# Variants of a minibinder against a dTTP/UTP pyrophosphatase

A phenylalanine on a helix of the dTTP/UTP pyrophosphatase from Eubacteriales marked the site, a largely nonpolar patch bordered by a short strand and loops. A 64-residue minibinder was modelled with two of its helices laid across this patch. All structures and binding outcomes here were computed by a model, and none was measured.

Target sequence: MIILASASPRREELLKLITQNFKVVPSNADEQTDLKDARELVRFLACKKARDVAAAFPGDTVIGADTVVEAGGRVLGKPEDKADARRMITMLAGKSHTVYTGLCVIRNGAERCAVCATSVTFCAMAEKEIDAYIETEHVMDKAGAYAAQGGAAKFITGIEGDFFTVMGLPVHTLYELLKEDW

Starting binder: SIELLEEFRKAQPKVGEPGDIKRLFRMFEALLKGKITDEQMIEFLRLLQSDPAAAARVFDKYMQ

Predicted structure:
Amino acid sequence: MIILASASPRREELLKLITQNFKVVPSNADEQTDLKDARELVRFLACKKARDVAAAFPGDTVIGADTVVEAGGRVLGKPEDKADARRMITMLAGKSHTVYTGLCVIRNGAERCAVCATSVTFCAMAEKEIDAYIETEHVMDKAGAYAAQGGAAKFITGIEGDFFTVMGLPVHTLYELLKEDW
Amino acid sequence: SIELLEEFRKAQPKVGEPGDIKRLFRMFEALLKGKITDEQMIEFLRLLQSDPAAAARVFDKYMQ
Repeated sequence: MIILASASPRREELLKLITQNFKVVPSNADEQTDLKDARELVRFLACKKARDVAAAFPGDTVIGADTVVEAGGRVLGKPEDKADARRMITMLAGKSHTVYTGLCVIRNGAERCAVCATSVTFCAMAEKEIDAYIETEHVMDKAGAYAAQGGAAKFITGIEGDFFTVMGLPVHTLYELLKEDW
Repeated sequence: SIELLEEFRKAQPKVGEPGDIKRLFRMFEALLKGKITDEQMIEFLRLLQSDPAAAARVFDKYMQ
């Protein structure tokens, strides 16, 4: 059985592009860490989430994932409050930033990981546009205070890399990891 | 859906083509909701690579 160790509805929908036969078991892993490098961070957290769930399901294939936004040399996680969300969107507006998504697949006691990175560019945004976006969208559970699949799509002027990395599950990379010999 | 995944990998809209990116996300949302088929999405993705004006017309056709 394939198990998705994520509570993200987006990742659940994206996994359906690979297989319909899986179940969702959200990870309870603590996401606190001192890691500051975006690639190391998403790799670590993806693996930590997969390991947390795999301990209860040793005969299954477990998929963990984690997504962060990096802008201005800093990792942007989930906003702490609406003021922090506004700060994050203001930092992203009119600039390019990088979305990193880590994957970890655990099967038969073996671990395989990948980190995917994609550049995203936002248009310039007026202060009132930023305020309206934050008031109308559910941003508090999203890295960098945005999800491309929703109200933020209209602000995106460019994507260089993998569309699915931006969405939170690098579907092609995951497909290749799953079909490899284990 | 392997063909669909490969077409997504190939279809990378560039910086400065915001209309194409907006259409891509809207088509993808429609695909997830079952409002368009894999084949319709593949057609759109291929046109984004080769003929963005035709991609826009296909978007208008399927997203009415």

That phenylalanine, target F163, was met in the starting model by binder F8 from the first helix and L24, F25 and F28 from the second. Each variant made one change to the current lead, initially the starting binder, and was compared with it.

1. Binder K22, on the second helix, had no stable contact with the target. Changing K to Q at position 22 was predicted to improve binding, and the variant became the current lead. The glutamine lay against target K154 and hydrogen-bonded to its backbone. A neutral amide probably suited this spot better than a positive charge facing another lysine.

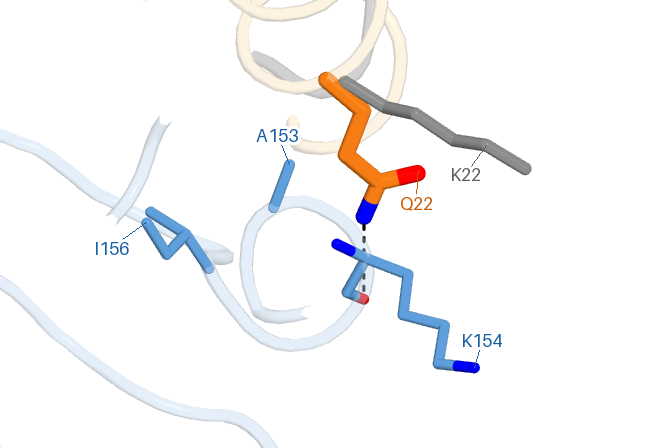
K to Q at binder position 22, with the old side chain gray, the new one orange, and target A153, K154 and I156 blue. Dashes in these pictures mark polar contacts in a single prediction; a bond that most other predictions lack is treated as absent in the text.

2. On the binder's first helix, L to M at position 5 replaced a leucine that touched target L17 and V171. The variant ranked about the same and was not kept. Methionine retained target V171, traded L17 for H172 and Y175, and made a backbone hydrogen bond with H172. The two arrangements appeared to be of similar worth.

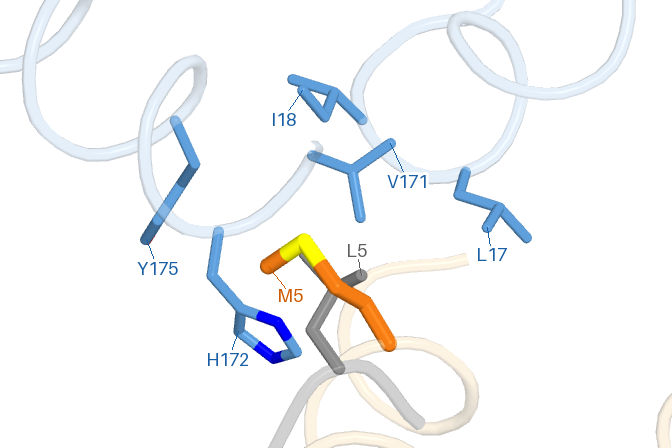
L to M at binder position 5, beside target L17, V171, H172 and Y175.

3. Binder F28, on the second helix, sat among target L14, L17, F163, F164 and M167. With F to R at position 28, the design ranked far worse. The model could not place the binder reliably, leaving no new contacts to interpret. The likely cost was burying a charge among nonpolar side chains.

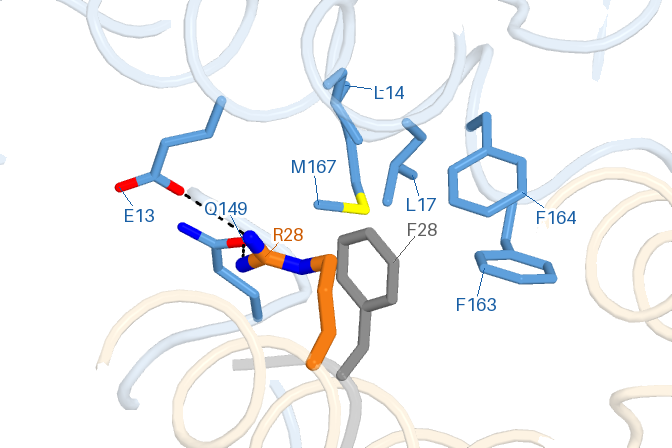
F to R at binder position 28, with target L14, L17, F163, F164 and M167.

4. Q to Y at position 12 replaced a first-helix glutamine that rested on target D162 and F163 and hydrogen-bonded to the F163 backbone. This variant was predicted to bind worse. Tyrosine covered target G161, D162 and F163 but made no such bond, which suggested that ring packing could not make up for it.

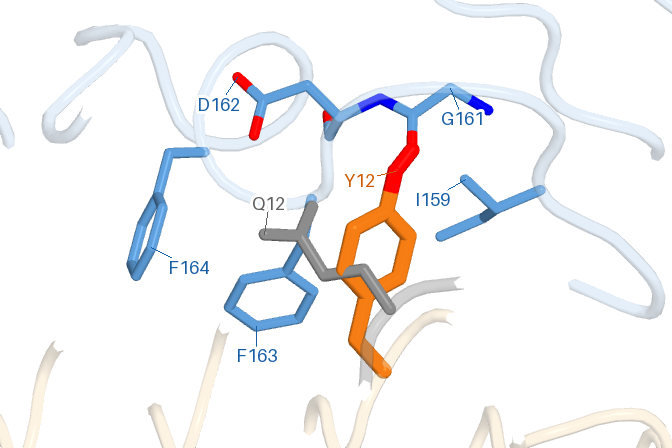
Q to Y at binder position 12, near target G161, D162 and F163.

5. From the second helix, binder F25 reached target A148, Q149, I156, I159, F163 and M167. Changing F to Q at position 25 made the design far less likely to bind, by the model. No dependable arrangement of the complex emerged. A smaller, polar side chain presumably could not fill this mostly hydrophobic pocket as the ring had.

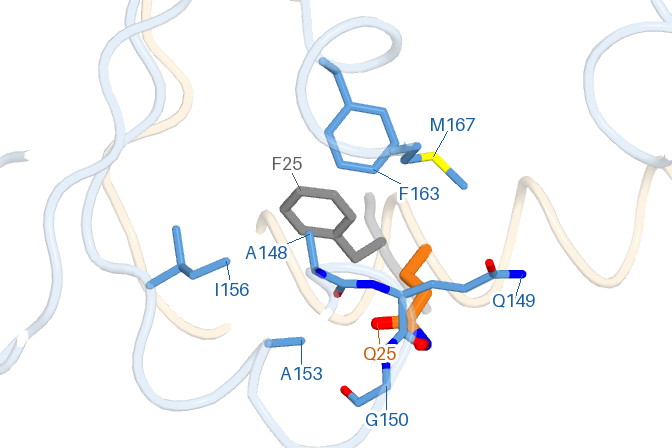
F to Q at binder position 25, among target A148, Q149, I156, F163 and M167.

6. Q to L at position 12 again removed the glutamine that touched target D162 and F163 and bonded to the latter's backbone. The change was predicted to be harmful. Leucine kept only the packing against target F163. Although close to glutamine in size, its side chain cannot form hydrogen bonds, which pointed to the amide as the useful feature.

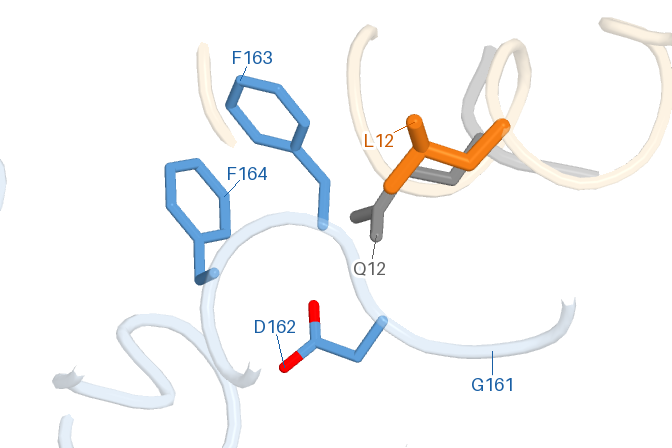
Q to L at binder position 12, with target G161, D162, F163 and F164.

7. Further along the second helix, binder L32 leaned on target E13. The variant with L to N at position 32 ranked worse. Asparagine still touched E13, while binder F28 lost target F164, and binder L5 and F8 picked up target Y175 and L17, respectively. These mixed shifts gave no clear explanation, though leucine's larger nonpolar surface may have mattered.

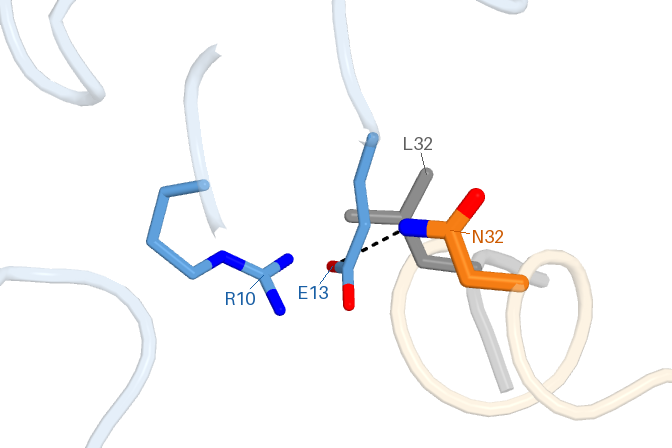
L to N at binder position 32, beside target R10 and E13.

8. L to M at position 24 replaced a second-helix leucine lying against target F163. The variant was predicted to bind more tightly and became the current lead. Methionine kept that contact, and binder V15 now also reached F163, although binder Q12 no longer packed against target D162. The more flexible side chain may have let the binder settle around the ring.

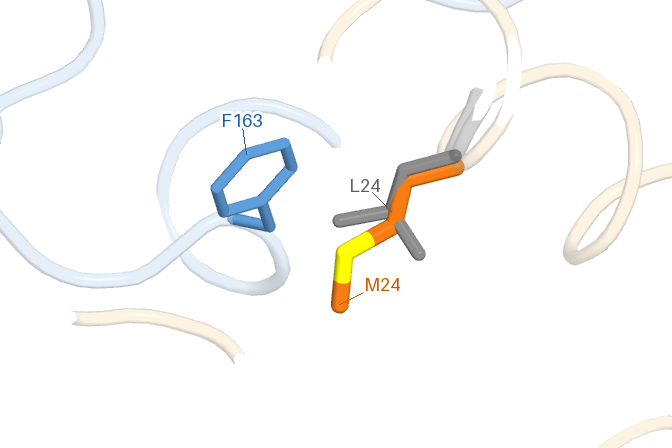
L to M at binder position 24, next to target F163.

9. In the current lead, binder Q12 still touched target F163 and bonded to its backbone. With Q to K at position 12, predicted binding was far weaker. Lysine found no lasting contact, and nearby packing shifted, with binder V15 and I21 leaving target F163 as binder F8 and F28 met it. Losing the backbone bond probably unsettled this region, and the nearby acidic target D162 offered no rescue.

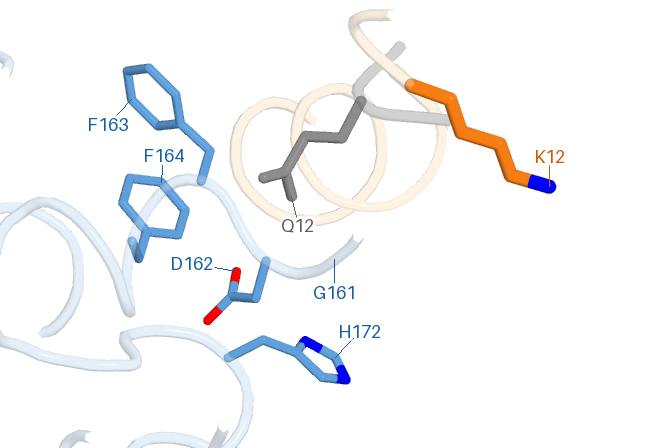
Q to K at binder position 12, with target G161, D162, F163 and F164.

10. Binder Q22 now lay against target A153 and K154. Changing Q to W at position 22 gave a variant that ranked worse. Tryptophan touched the same residues, but binder V15 and I21 lost target F163 while the first helix gained contacts. The bulky ring may have nudged the binder into a less favorable fit.

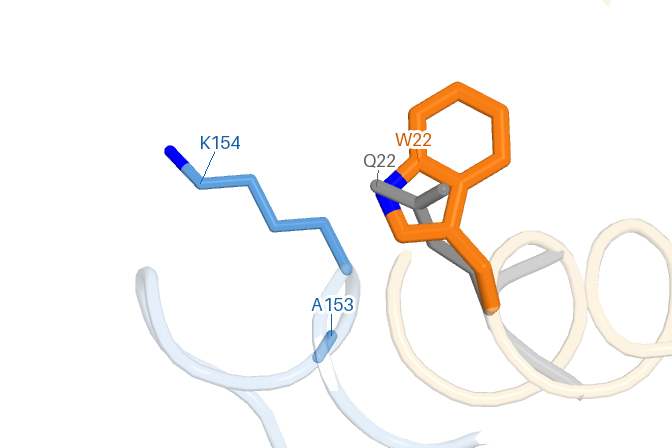
Q to W at binder position 22, beside target A153 and K154.

11. F to M at position 28 replaced a ring then in contact with target L14, L17, F164 and M167. The variant was predicted to bind far better and became the current lead. Methionine lay against target F163, F164 and M167, while binder I2 lost target Y175. The contacts alone did not explain so large a gain, but a flexible nonpolar chain may have fitted where the rigid ring was cramped.

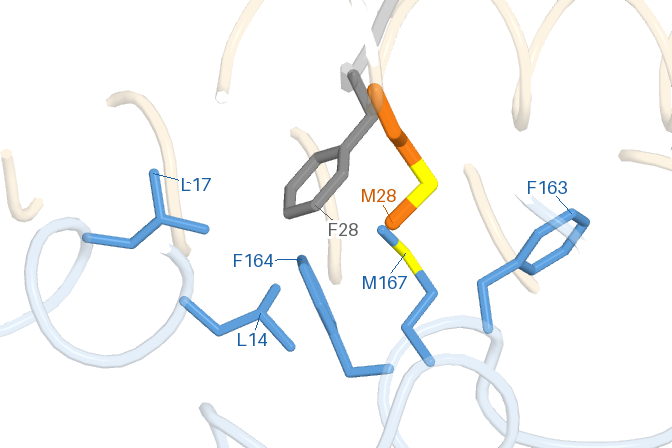
F to M at binder position 28, among target L14, L17, F163, F164 and M167.

12. M to H at position 28 exchanged that methionine, nestled against target F163, F164 and M167, for a small polar ring. The design ranked far worse. Histidine kept F163 and M167 but not F164, and losses elsewhere included the backbone hydrogen bond between binder L5 and target H172. As with arginine, polar atoms seemed poorly tolerated in this hollow.

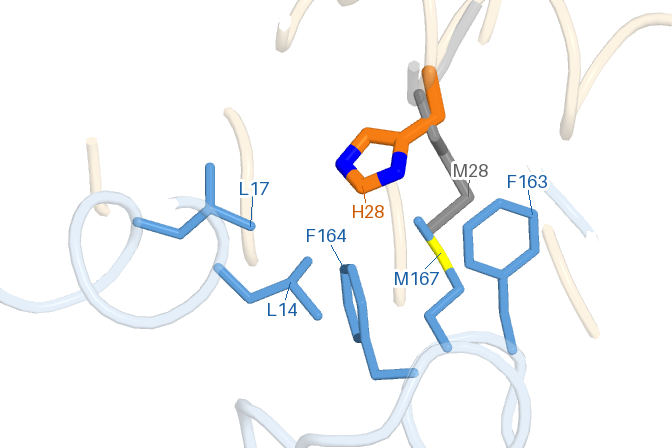
M to H at binder position 28, with target F163, F164 and M167.

13. Binder E29, on the second helix, touched target Q149. Shortening it, E to D at position 29, was predicted to be harmless but brought no gain, so the current lead stood. Aspartate kept the contact, and binder I2 regained target Y175. Either acid apparently had enough reach.

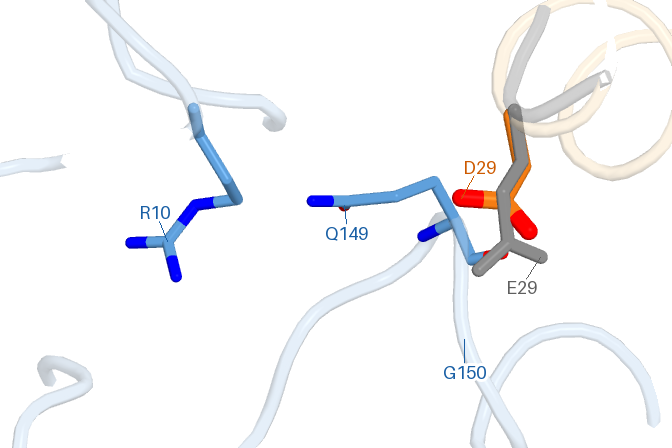
E to D at binder position 29, near target R10, Q149 and G150.

14. By now binder Q12 packed against target F163 and F164 and hydrogen-bonded to D162 and the F163 backbone. With Q to R at position 12, the design was predicted to bind far more weakly. Arginine only grazed target G161 and formed no salt bridge with D162. Like the other replacements here, it lacked the backbone bond, the likeliest shared cause of their poorer ranking.

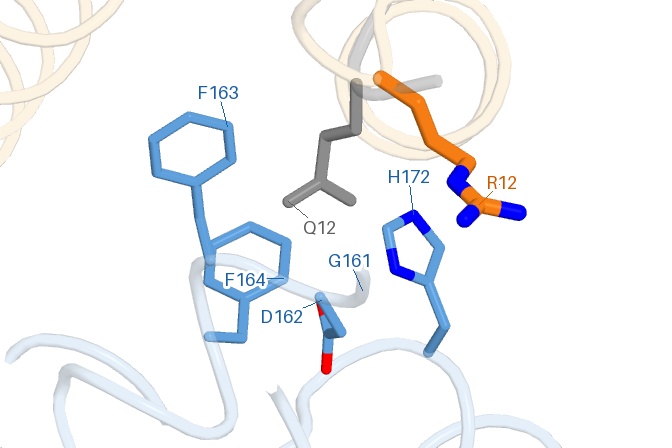
Q to R at binder position 12, beside target G161, D162, F163 and F164.

15. I to A at position 21 trimmed a second-helix side chain that spanned target I156, G158, I159 and F163. The variant ranked far worse. Alanine reached only F163, and binder Q12 lost target F164. A methyl group was probably too small to cover the target's strand.

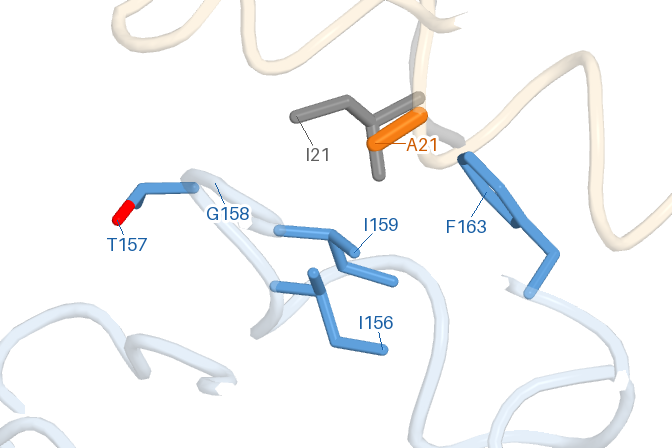
I to A at binder position 21, with target I156, T157, G158, I159 and F163.

16. Binder P13, in the first helix, made no persistent contact with the target. Changing P to K at position 13 was predicted to be helpful, and the variant became the current lead. Lysine also stayed off the target, but binder I2, L5 and F8 gained target Y175, L17 and F163, respectively, while binder Q12, F25 and M28 shed some packing. The effect was probably indirect: proline disrupts helical hydrogen bonding, so replacing it may have steadied the helix carrying Q12.

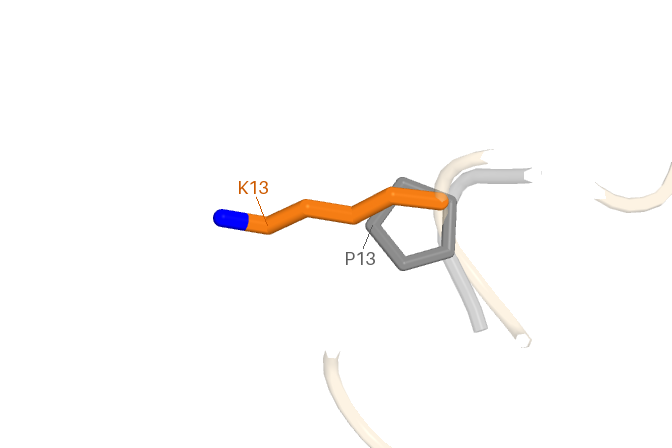
P to K at binder position 13, with no target residue close enough to be drawn.

17. E to D at position 29 was tried on this new background, where the glutamate still touched target Q149. The ranking was essentially unchanged, and the change was not kept. Aspartate held the same contact, again suggesting that the acid's length mattered little.

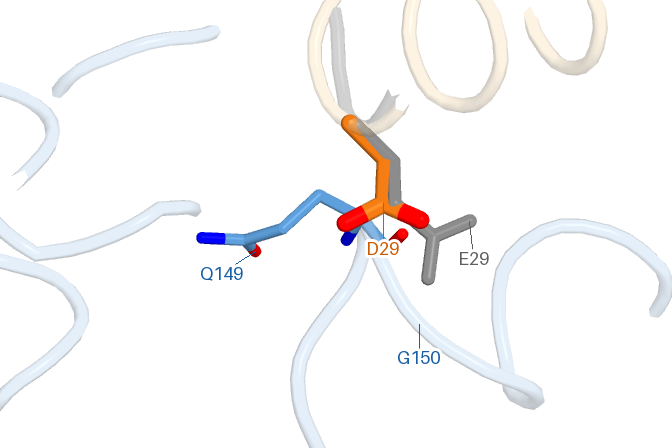
E to D at binder position 29, beside target Q149 and G150.

The best design overall carried K to Q at position 22, L to M at position 24, F to M at position 28 and P to K at position 13. It ranked far better than the start, and its interface was predicted with confidence.

Final binder: SIELLEEFRKAQKKVGEPGDIQRMFRMMEALLKGKITDEQMIEFLRLLQSDPAAAARVFDKYMQ

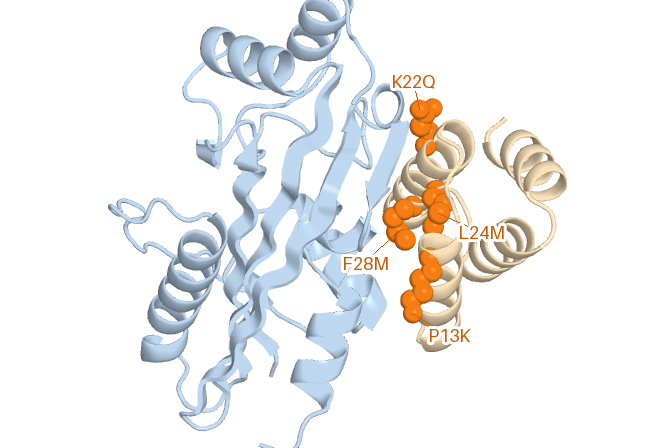
The whole final complex, with the target pale blue, the binder pale orange and the side chains that differ from the start as orange spheres.

The predictions favored a binder that surrounded target F163 and its neighbors with nonpolar side chains. On the second helix, that meant isoleucine at position 21 over the target's strand, phenylalanine at 25 in the adjoining pocket, flexible methionines at 24 and especially 28, and leucine at 32 by target E13, L14 and L17. Binder F8 and V15 also met target F163, though neither was varied. Leucine and methionine ranked alike at binder position 5, as did the two acids at 29.

Among polar contacts, the model favored neutral amides that reached the target's backbone. Binder Q12, bonded to target F163, outranked every replacement tried. Binder Q22 bonded to target K154 and I156 in the final complex, although those bonds were not present in every lead. The predictions argued against proline at binder position 13, positive charge or a bulky ring at 12 or 22, a very small side chain at 21, and polar or charged residues in the nonpolar positions 25, 28 and 32.